Target, a bacterial DUF1566 domain-containing protein: MKSTLTSVRWILSTCAVLLSTSAIADIPPAANECVSNLVETTPSADFTALEGGEVVRHEPTGLEWRRCAEGMSWTGTGCTGSANTWIWQAALRHADAVSGWRLPSISELRTIVERCRTGPAINQQVFPDTPSPSFWSSSPSAERADLAWGVNFHNGSDLWLSKSHPFRVRLVRDGQ

Starting design, a 70-residue minibinder: MKLLVPFKSRELAERMKRLLRELLGGRVKVSVEYDDDDGYYYVYVDVDDDNIDVYWDSDDVDVEVEARRR

The predicted pose of the binder on its target:
């Protein structure tokens, strides 16, 4: 006697799997979308592209930012390559060597954090290809000589970073 | 107080996290994240008490953590 039961089991297993696994409404928003009920703090409409898009002006602050993290290259639509990292003193020297640009203070760096996003907590239409790990500010800790301020763009938190460990750099300048 | 502490190994980062939770309990939020780009494990430390400061000493084999009243 040849078994005909194999095909019936296969059909029942397929139907049970399909009915029990779809819950798209429970899936959290995709990375880099605004979290529900939060308002953008850096809407794209607040930025003006300058110098072929390599620079953006943030109209509310009047600050101008290099669009790519230092070490990356602007392509006309995004940033390519890998961001360089520096220990804090070297980050200051790198910024000083770029004529017309500087390392942002912690107050300035906070202004480009997108409070409604995570991973990275930045408007990626304006700052495409931004690495999520931490970026230096020029602001030392007043309380700990071995630490300086930076922003962790994974979540947008400003925090103390070890001056002896290398982190990323985004340069800023005053507008007109 | 918020700070980010880099470690070369997950074991050392997890040890700092455990020690901070033992010392400070609910007064600390602490997590470990791995950075694929540089290969480091980072301990995020958030102590919601302005009177406490955190010091650490680490090497390849062990971590010591001290919390002090300012």
């Amino acid at each position: 006697m040849k078994s005909t039961l194999t095909s019936v089991r296969w059909i029942l297993s397929t139907c049970a799997v399909l009915l029990s696994t779809s819950a798209i409404a429970d899936i959290p928003p995709a990375a880099n979308e605004c979290v529900s009920n939060l308002v953008e703090t850096t809407p794209s409409a607040d930025f003006t592209a300058l110098e072929g898009g390599e620079v953006v002006r943030h109209e509310p602050t009047g600050l101008e930012w290099r669009r790519c993290a230092e070490g990356m290259s602007w392509t006309g639509t995004g940033c390519t390559g890998s961001a360089n990292t520096w220990i804090w003193q070297a980050a200051l020297r790198h910024a000083d060597a770029v004529s017309g640009w500087r390392l942002p203070s912690i107050s300035e760096l906070r202004t480009i954090v997108e409070r409604c996003r995570t991973g990275p907590a930045i408007n990626q239409q304006v700052f495409p290809d931004t690495p999520s790990p931490s970026f230096w500010s020029s602001s030392p800790s007043a309380e700990r000589a071995d630490l300086a301020w930076g922003v962790n763009f994974h979540n947008g938190s400003d925090l103390w970073l070890s001056k002896s460990h290398p982190f990323r750099v985004r340069l800023v300048r005053d507008g007109q | 107080m918020k700070l980010l502490v880099p470690f070369k190994s997950r074991e050392l980062a997890e040890r700092m996290k455990r020690l901070l939770r033992e010392l400070l309990g609910g007064r600390v939020k602490v997590s470990v994240e791995y950075d694929d780009d540089d290969g480091y494990y980072y301990v995020y430390v958030d102590v919601d008490d302005d009177n406490i400061d955190v010091y650490w000493d680490s090497d390849d084999v062990d971590v010591e953590v001290e919390a002090r009243r300012r």

The site centred on the target strand running from Ser157 to Ser162. The binder's first strand lay along it, with Lys2 and Leu4 making backbone hydrogen bonds to target Trp160. The binder's third strand rested aromatic side chains on target Leu159, His165 and Phe167, while its fourth strand and tail reached a target loop carrying Glu143 and Arg144.

All structures and effects here came from comparing computer predictions of the interface, not from measurements.

## Step 1: positions 3, 4, 35 and 53

Replacing binder Leu3 with Asn, together with Leu4 to Trp, Asp35 to Glu and Asp53 to Tyr, made the modelled interaction much weaker. The leucines had covered target Leu159, Trp160 and Leu161, Asp35 had touched target Pro133, and Asp53 had formed a salt bridge with target Arg144. The variant could not be placed reliably. A polar group and a bulky ring may have disturbed the strand pairing.

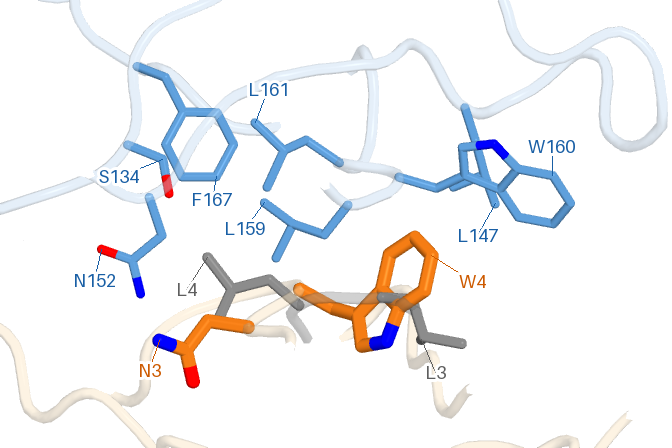
Leu4 to Trp and Leu3 to Asn, with old side chains gray, new ones orange and target residues, including Leu159, Trp160 and Leu161, blue. Dashes in these pictures mark polar contacts in a single prediction; the text goes by what most predictions agree on, which may be fewer bonds.

## Step 2: positions 37, 42, 44 and 70

With Asp37 to Asn, Tyr42 to Phe, Tyr44 to Arg and Arg70 to Tyr, the design was predicted to bind far worse. No dependable pose emerged, but the old contacts suggested several costs. Phe42 lacked the hydroxyl likely responsible for a hydrogen bond to target His165, Arg44 put a charge where a ring had covered target Leu159, and Tyr70 could not keep the salt bridge to target Glu143.

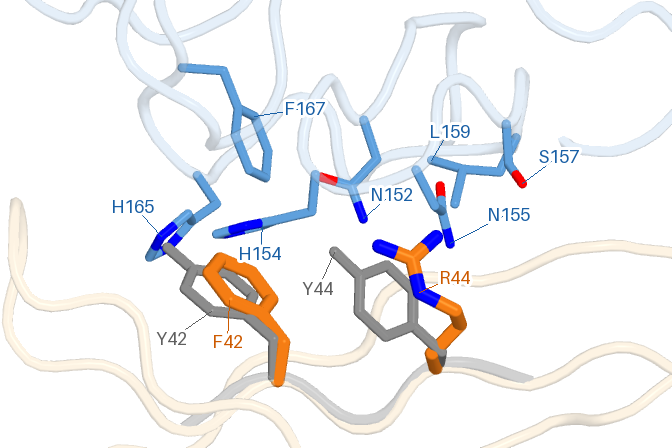
Tyr42 to Phe and Tyr44 to Arg, overlaid on the earlier pose near target Leu159, His165 and Phe167.

## Step 3: positions 4, 35 and 40

Leu4 to Phe, Asp35 to Glu and Tyr40 to Phe were predicted to diminish binding sharply. Leu4 had sat against target Leu159 and Leu161, and Tyr40 against target His165; afterwards the binder's position was uncertain. As in step 1, a ring at position 4 may have been too bulky, although both steps also lengthened Asp35.

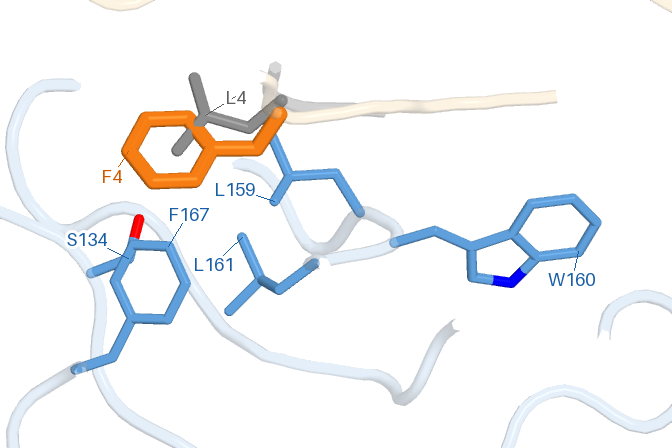
Leu4 to Phe, superimposed on the earlier pose beside target Leu159, Leu161 and Phe167.

## Step 4: positions 33, 53 and 70

After Glu33 to Met, Asp53 to Glu and Arg70 to His, the modelled interface deteriorated. Glu33 had only grazed target His154, whereas the other two had paired with target Arg144 and Glu143. A shorter, mostly neutral histidine would be a poor stand-in for arginine, but the new pose was too uncertain to confirm this.

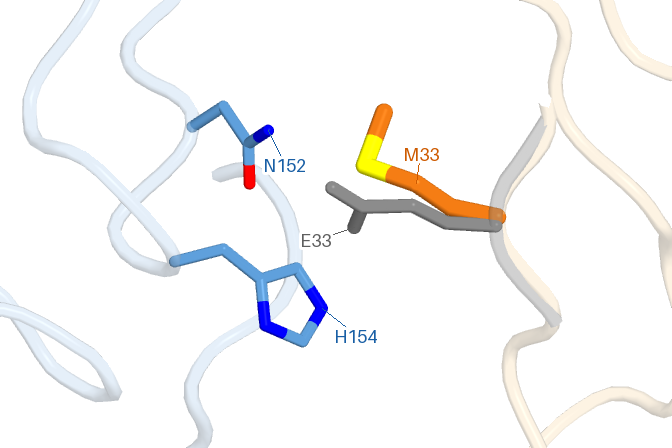
Glu33 to Met, laid over the earlier pose near target Asn152 and His154.

## Step 5: positions 4 and 44

Leu4 to Ile and Tyr44 to Phe left the modelled interaction far weaker. Both original residues had leaned on target Leu159, and the variant found no convincing placement. Isoleucine is as hydrophobic as leucine but branches closer to the backbone, so shape may have mattered at position 4.

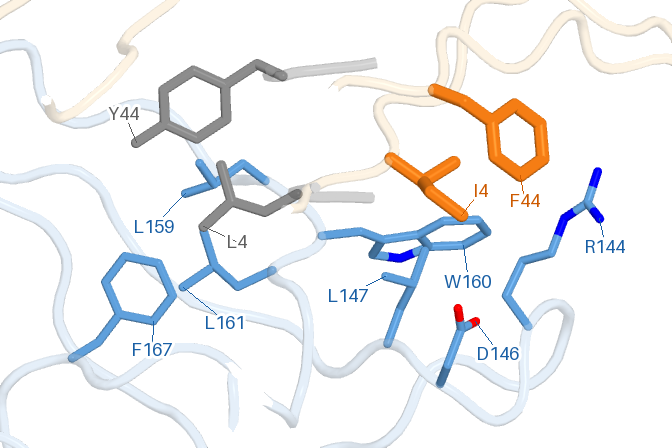
Leu4 to Ile and Tyr44 to Phe, with target Leu159, Trp160 and Leu161.

## Step 6: positions 16, 40, 44 and 70

Met16 to Phe, Tyr40 to Trp, Tyr44 to Phe and Arg70 to Ile were together predicted to boost binding, and all four were carried forward in the best design so far. Trp40 kept the contact with target His165, perhaps helped by its broader ring, and Phe44 stayed on target Leu159. Ile70 gave up the salt bridge to target Glu143, while helix position 16 had no lasting target contact before or after. No single replacement could be credited, but the acceptance of Phe44 pointed to Ile4 as the likelier problem in step 5.

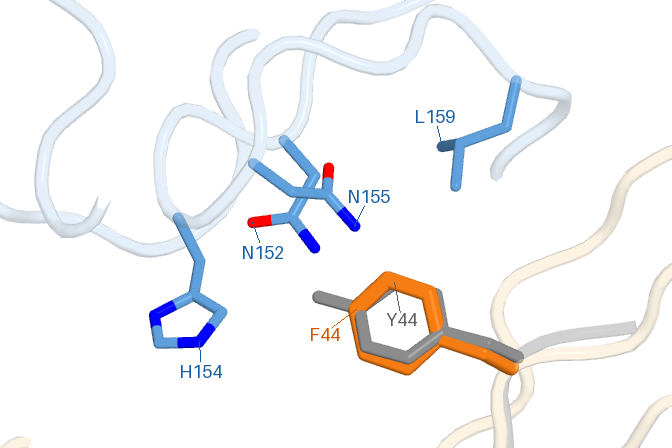
Tyr44 to Phe, with target Asn152, His154, Asn155 and Leu159.

## Step 7: positions 3, 33, 35 and 40

The next variant combined Leu3 to Ile, Glu33 to Ser, Asp35 to Leu and Trp40 to Thr, and its modelled interface deteriorated badly. In the best design so far, these residues had touched target Trp160, His154, Pro133 and His165 respectively, and Asp35 also paired with target Arg168. Losing that charge and the ring at position 40 was plausibly costly, though no trustworthy pose showed the new contacts.

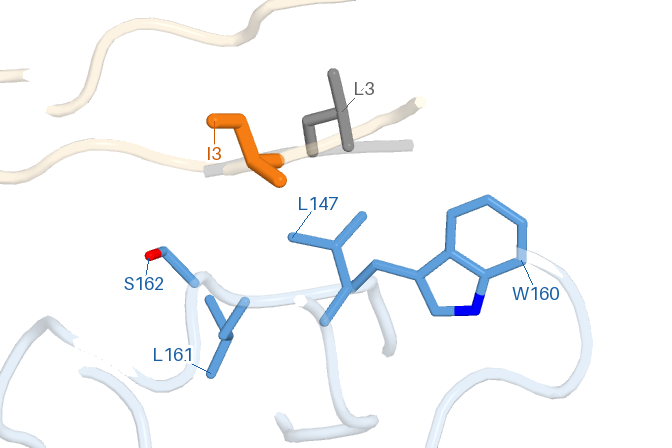
Leu3 to Ile, with target Leu147, Trp160, Leu161 and Ser162.

## Step 8: positions 33, 61 and 70

With Glu33 to Phe, Val61 to Asp and Ile70 to Arg, the modelled interaction got stronger, and this became the best design so far. Arg70 recovered its salt bridge to target Glu143. Position 33 traded contact with target His154 for a light touch on Asn152, and loop position 61 still made no steady contact. The restored charge pair was the most visible explanation, but it was not tested alone.

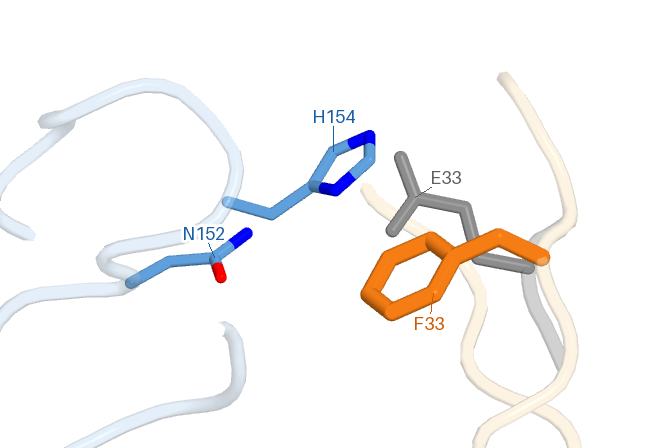
Glu33 to Phe, beside target Asn152 and His154.

## Step 9: positions 33 and 40

Phe33 to Tyr and Trp40 to Leu gave a design predicted to bind much worse. Tyr33 gained a hydrogen bond to target Asn152 and contact with His154, but Leu40 let go of target His165, as did binder Tyr42. Target Arg168 also switched partners from binder Asp35 to Asp38. The gains apparently could not offset losing the aromatic hold on His165.

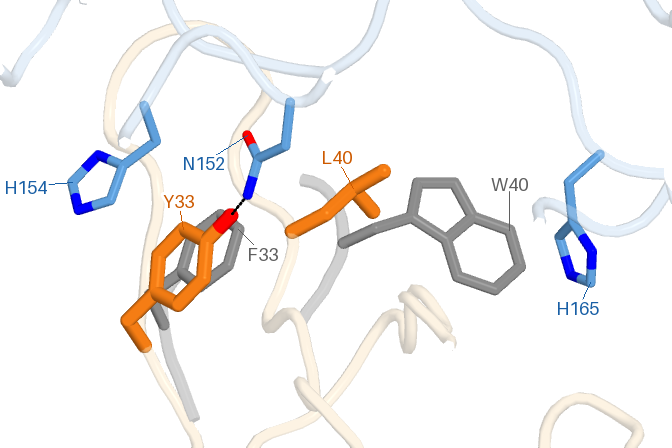
Phe33 to Tyr and Trp40 to Leu, with target Asn152, His154 and His165.

## Step 10: positions 3, 6, 35 and 70

Leu3 to Ile, Pro6 to Gln, Asp35 to Glu and Arg70 to Val greatly weakened the modelled interaction. Leu3 had lain on target Trp160 and Pro6 on target His165, while Asp35 and Arg70 had made salt bridges. Valine could not pair with target Glu143, yet step 6 had tolerated that loss, so the other replacements probably contributed. The variant's own contacts could not be established.

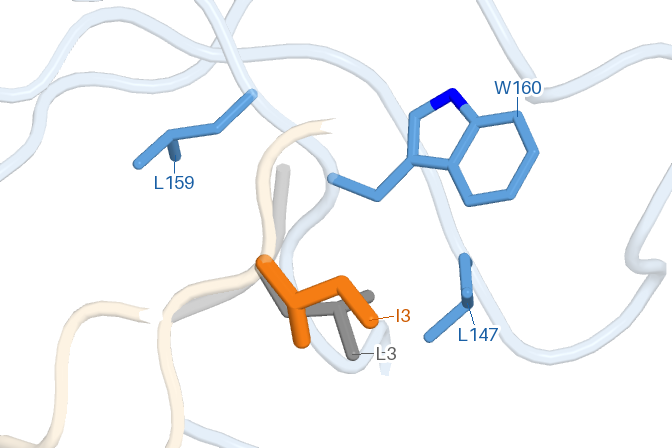
Leu3 to Ile, overlaid on the earlier pose near target Leu147, Leu159 and Trp160.

## Step 11: positions 2, 37 and 56

Together, Lys2 to Met, Asp37 to Glu and Trp56 to Asp were predicted to diminish binding severely. Lys2 had rested on target Leu159, whereas the other two had only brushed the target. With no reliable pose, the cause stayed open; a charge in place of Trp56 might also have unsettled the binder's own sheet.

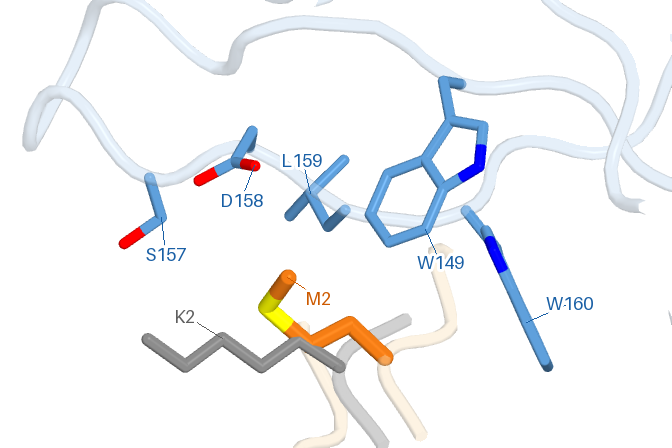
Lys2 to Met, superimposed on the earlier pose beside target Asp158, Leu159 and Trp160.

## Step 12: positions 2 and 44

Following Lys2 to Leu and Phe44 to His, the modelled interface deteriorated markedly. Leu2 retained both the contact with target Leu159 and the backbone bond to Trp160. Phe44 had packed against target Ser157 and Leu159, which His44 only skimmed. The smaller, more polar ring probably covered this patch less well, although the lost lysine charge may also have counted.

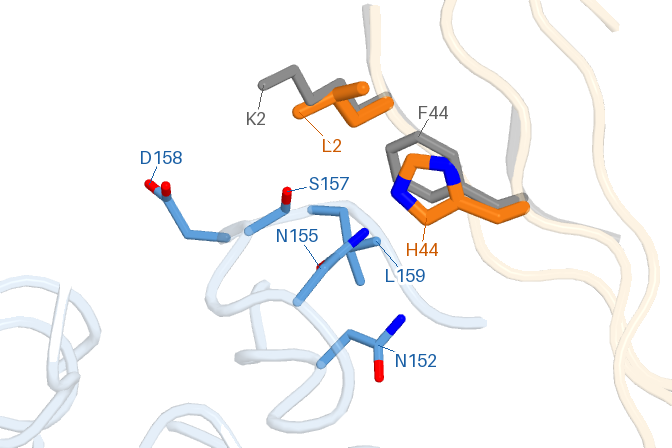
Lys2 to Leu and Phe44 to His, with target Ser157, Asp158 and Leu159.

## Step 13: positions 1 and 7

Met1 to Pro and Phe7 to Leu improved the modelled interface, and both joined the best design so far. Pro1 lay on target Trp160 as methionine had, and position 7 had no steady target contact in either form. Proline's rigid ring often stacks well on tryptophan, but the contacts alone did not explain the gain.

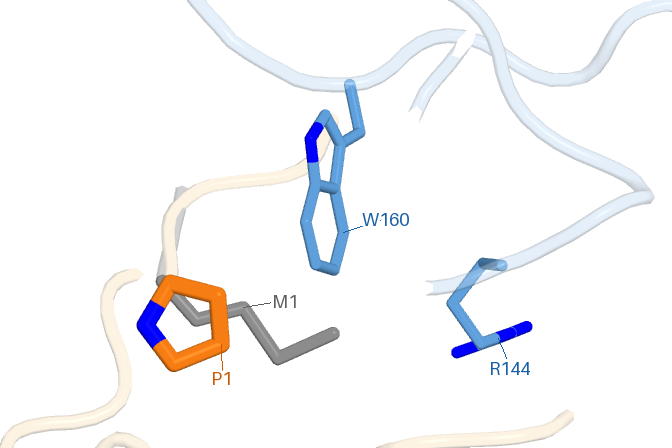
Met1 to Pro, with target Arg144 and Trp160.

## Step 14: positions 15 and 17

With Arg15 to Lys and Lys17 to Arg, the design was predicted to bind about equally well, and the replacements were not kept. Both preserved charge at helix positions that made no lasting target contact before or after.

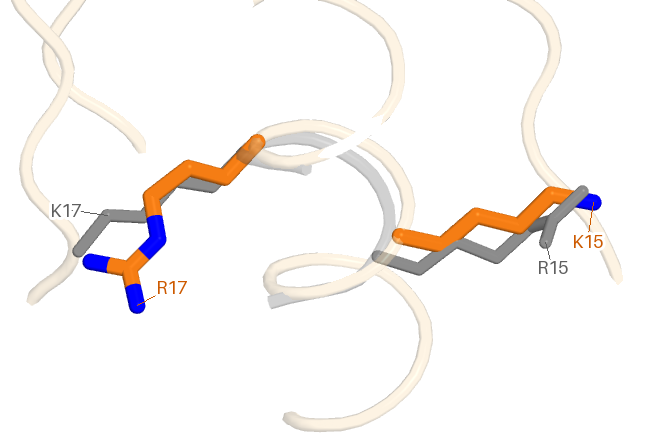
Arg15 to Lys and Lys17 to Arg, with no target residue near enough to draw.

## Step 15: positions 2 and 38

Lys2 to Asn and Asp38 to Glu made the modelled interaction much weaker. Glu38 turned a glancing contact with target Arg168 into a salt bridge. Asn2 kept the backbone bond to target Trp160 but no longer packed against Leu159, suggesting that lysine's long hydrocarbon stem, or its charge, was worth more than the new bridge.

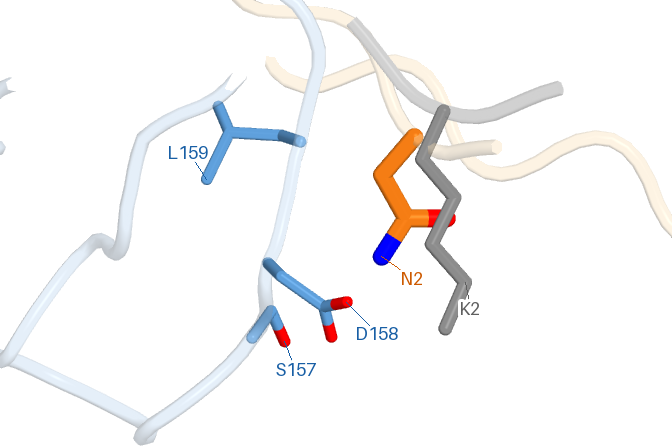
Lys2 to Asn, beside target Ser157, Asp158 and Leu159.

## The final design

The best design overall came from step 13: PKLLVPLKSRELAERFKRLLRELLGGRVKVSVFYDDDDGWYYVFVDVDDDNIDVYWDSDDDDVEVEARRR

It was predicted to bind far better than the start, with a confidently modelled interface. It carried Met1 to Pro, Phe7 to Leu, Met16 to Phe, Glu33 to Phe, Tyr40 to Trp, Tyr44 to Phe and Val61 to Asp.

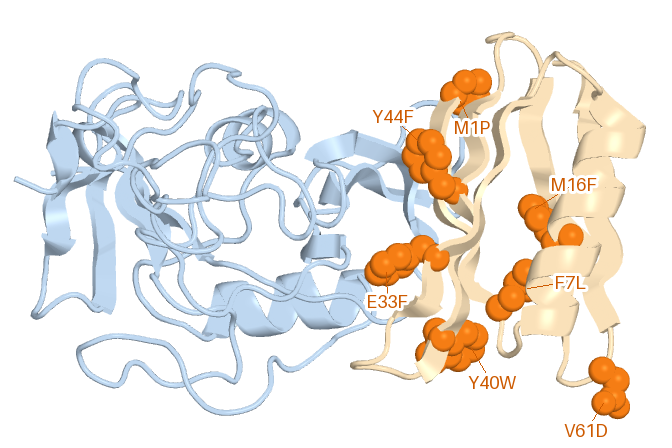
The final complex, with the target pale blue, the binder pale orange and side chains that differ from the start as orange spheres.

## What this target wants

The predictions favored a binder strand paired to target Trp160 through the backbone at positions 2 and 4. Pro1 and Leu3 covered that tryptophan, Lys2 lay on target Leu159, and Leu4 fitted among target Leu159, Leu161 and Phe167. They also favored an aromatic third strand: Trp40 and Tyr42, joined by nearby Pro6, around target His165, and Phe44 over target Ser157 and Leu159. At the edges, binder Asp35 and Arg70 complemented target Arg168 and Glu143, while binder Val54 and Tyr55 held target Arg144.

Every variant that replaced Lys2, Leu3, Leu4 or Asp35, even conservatively, was predicted to bind far worse, as were those with a non-aromatic residue at position 40 or with Arg or His at 44. Because replacements always came in groups, these preferences remain inferences, but they argue against trading central packing for extra polar contacts at the rim.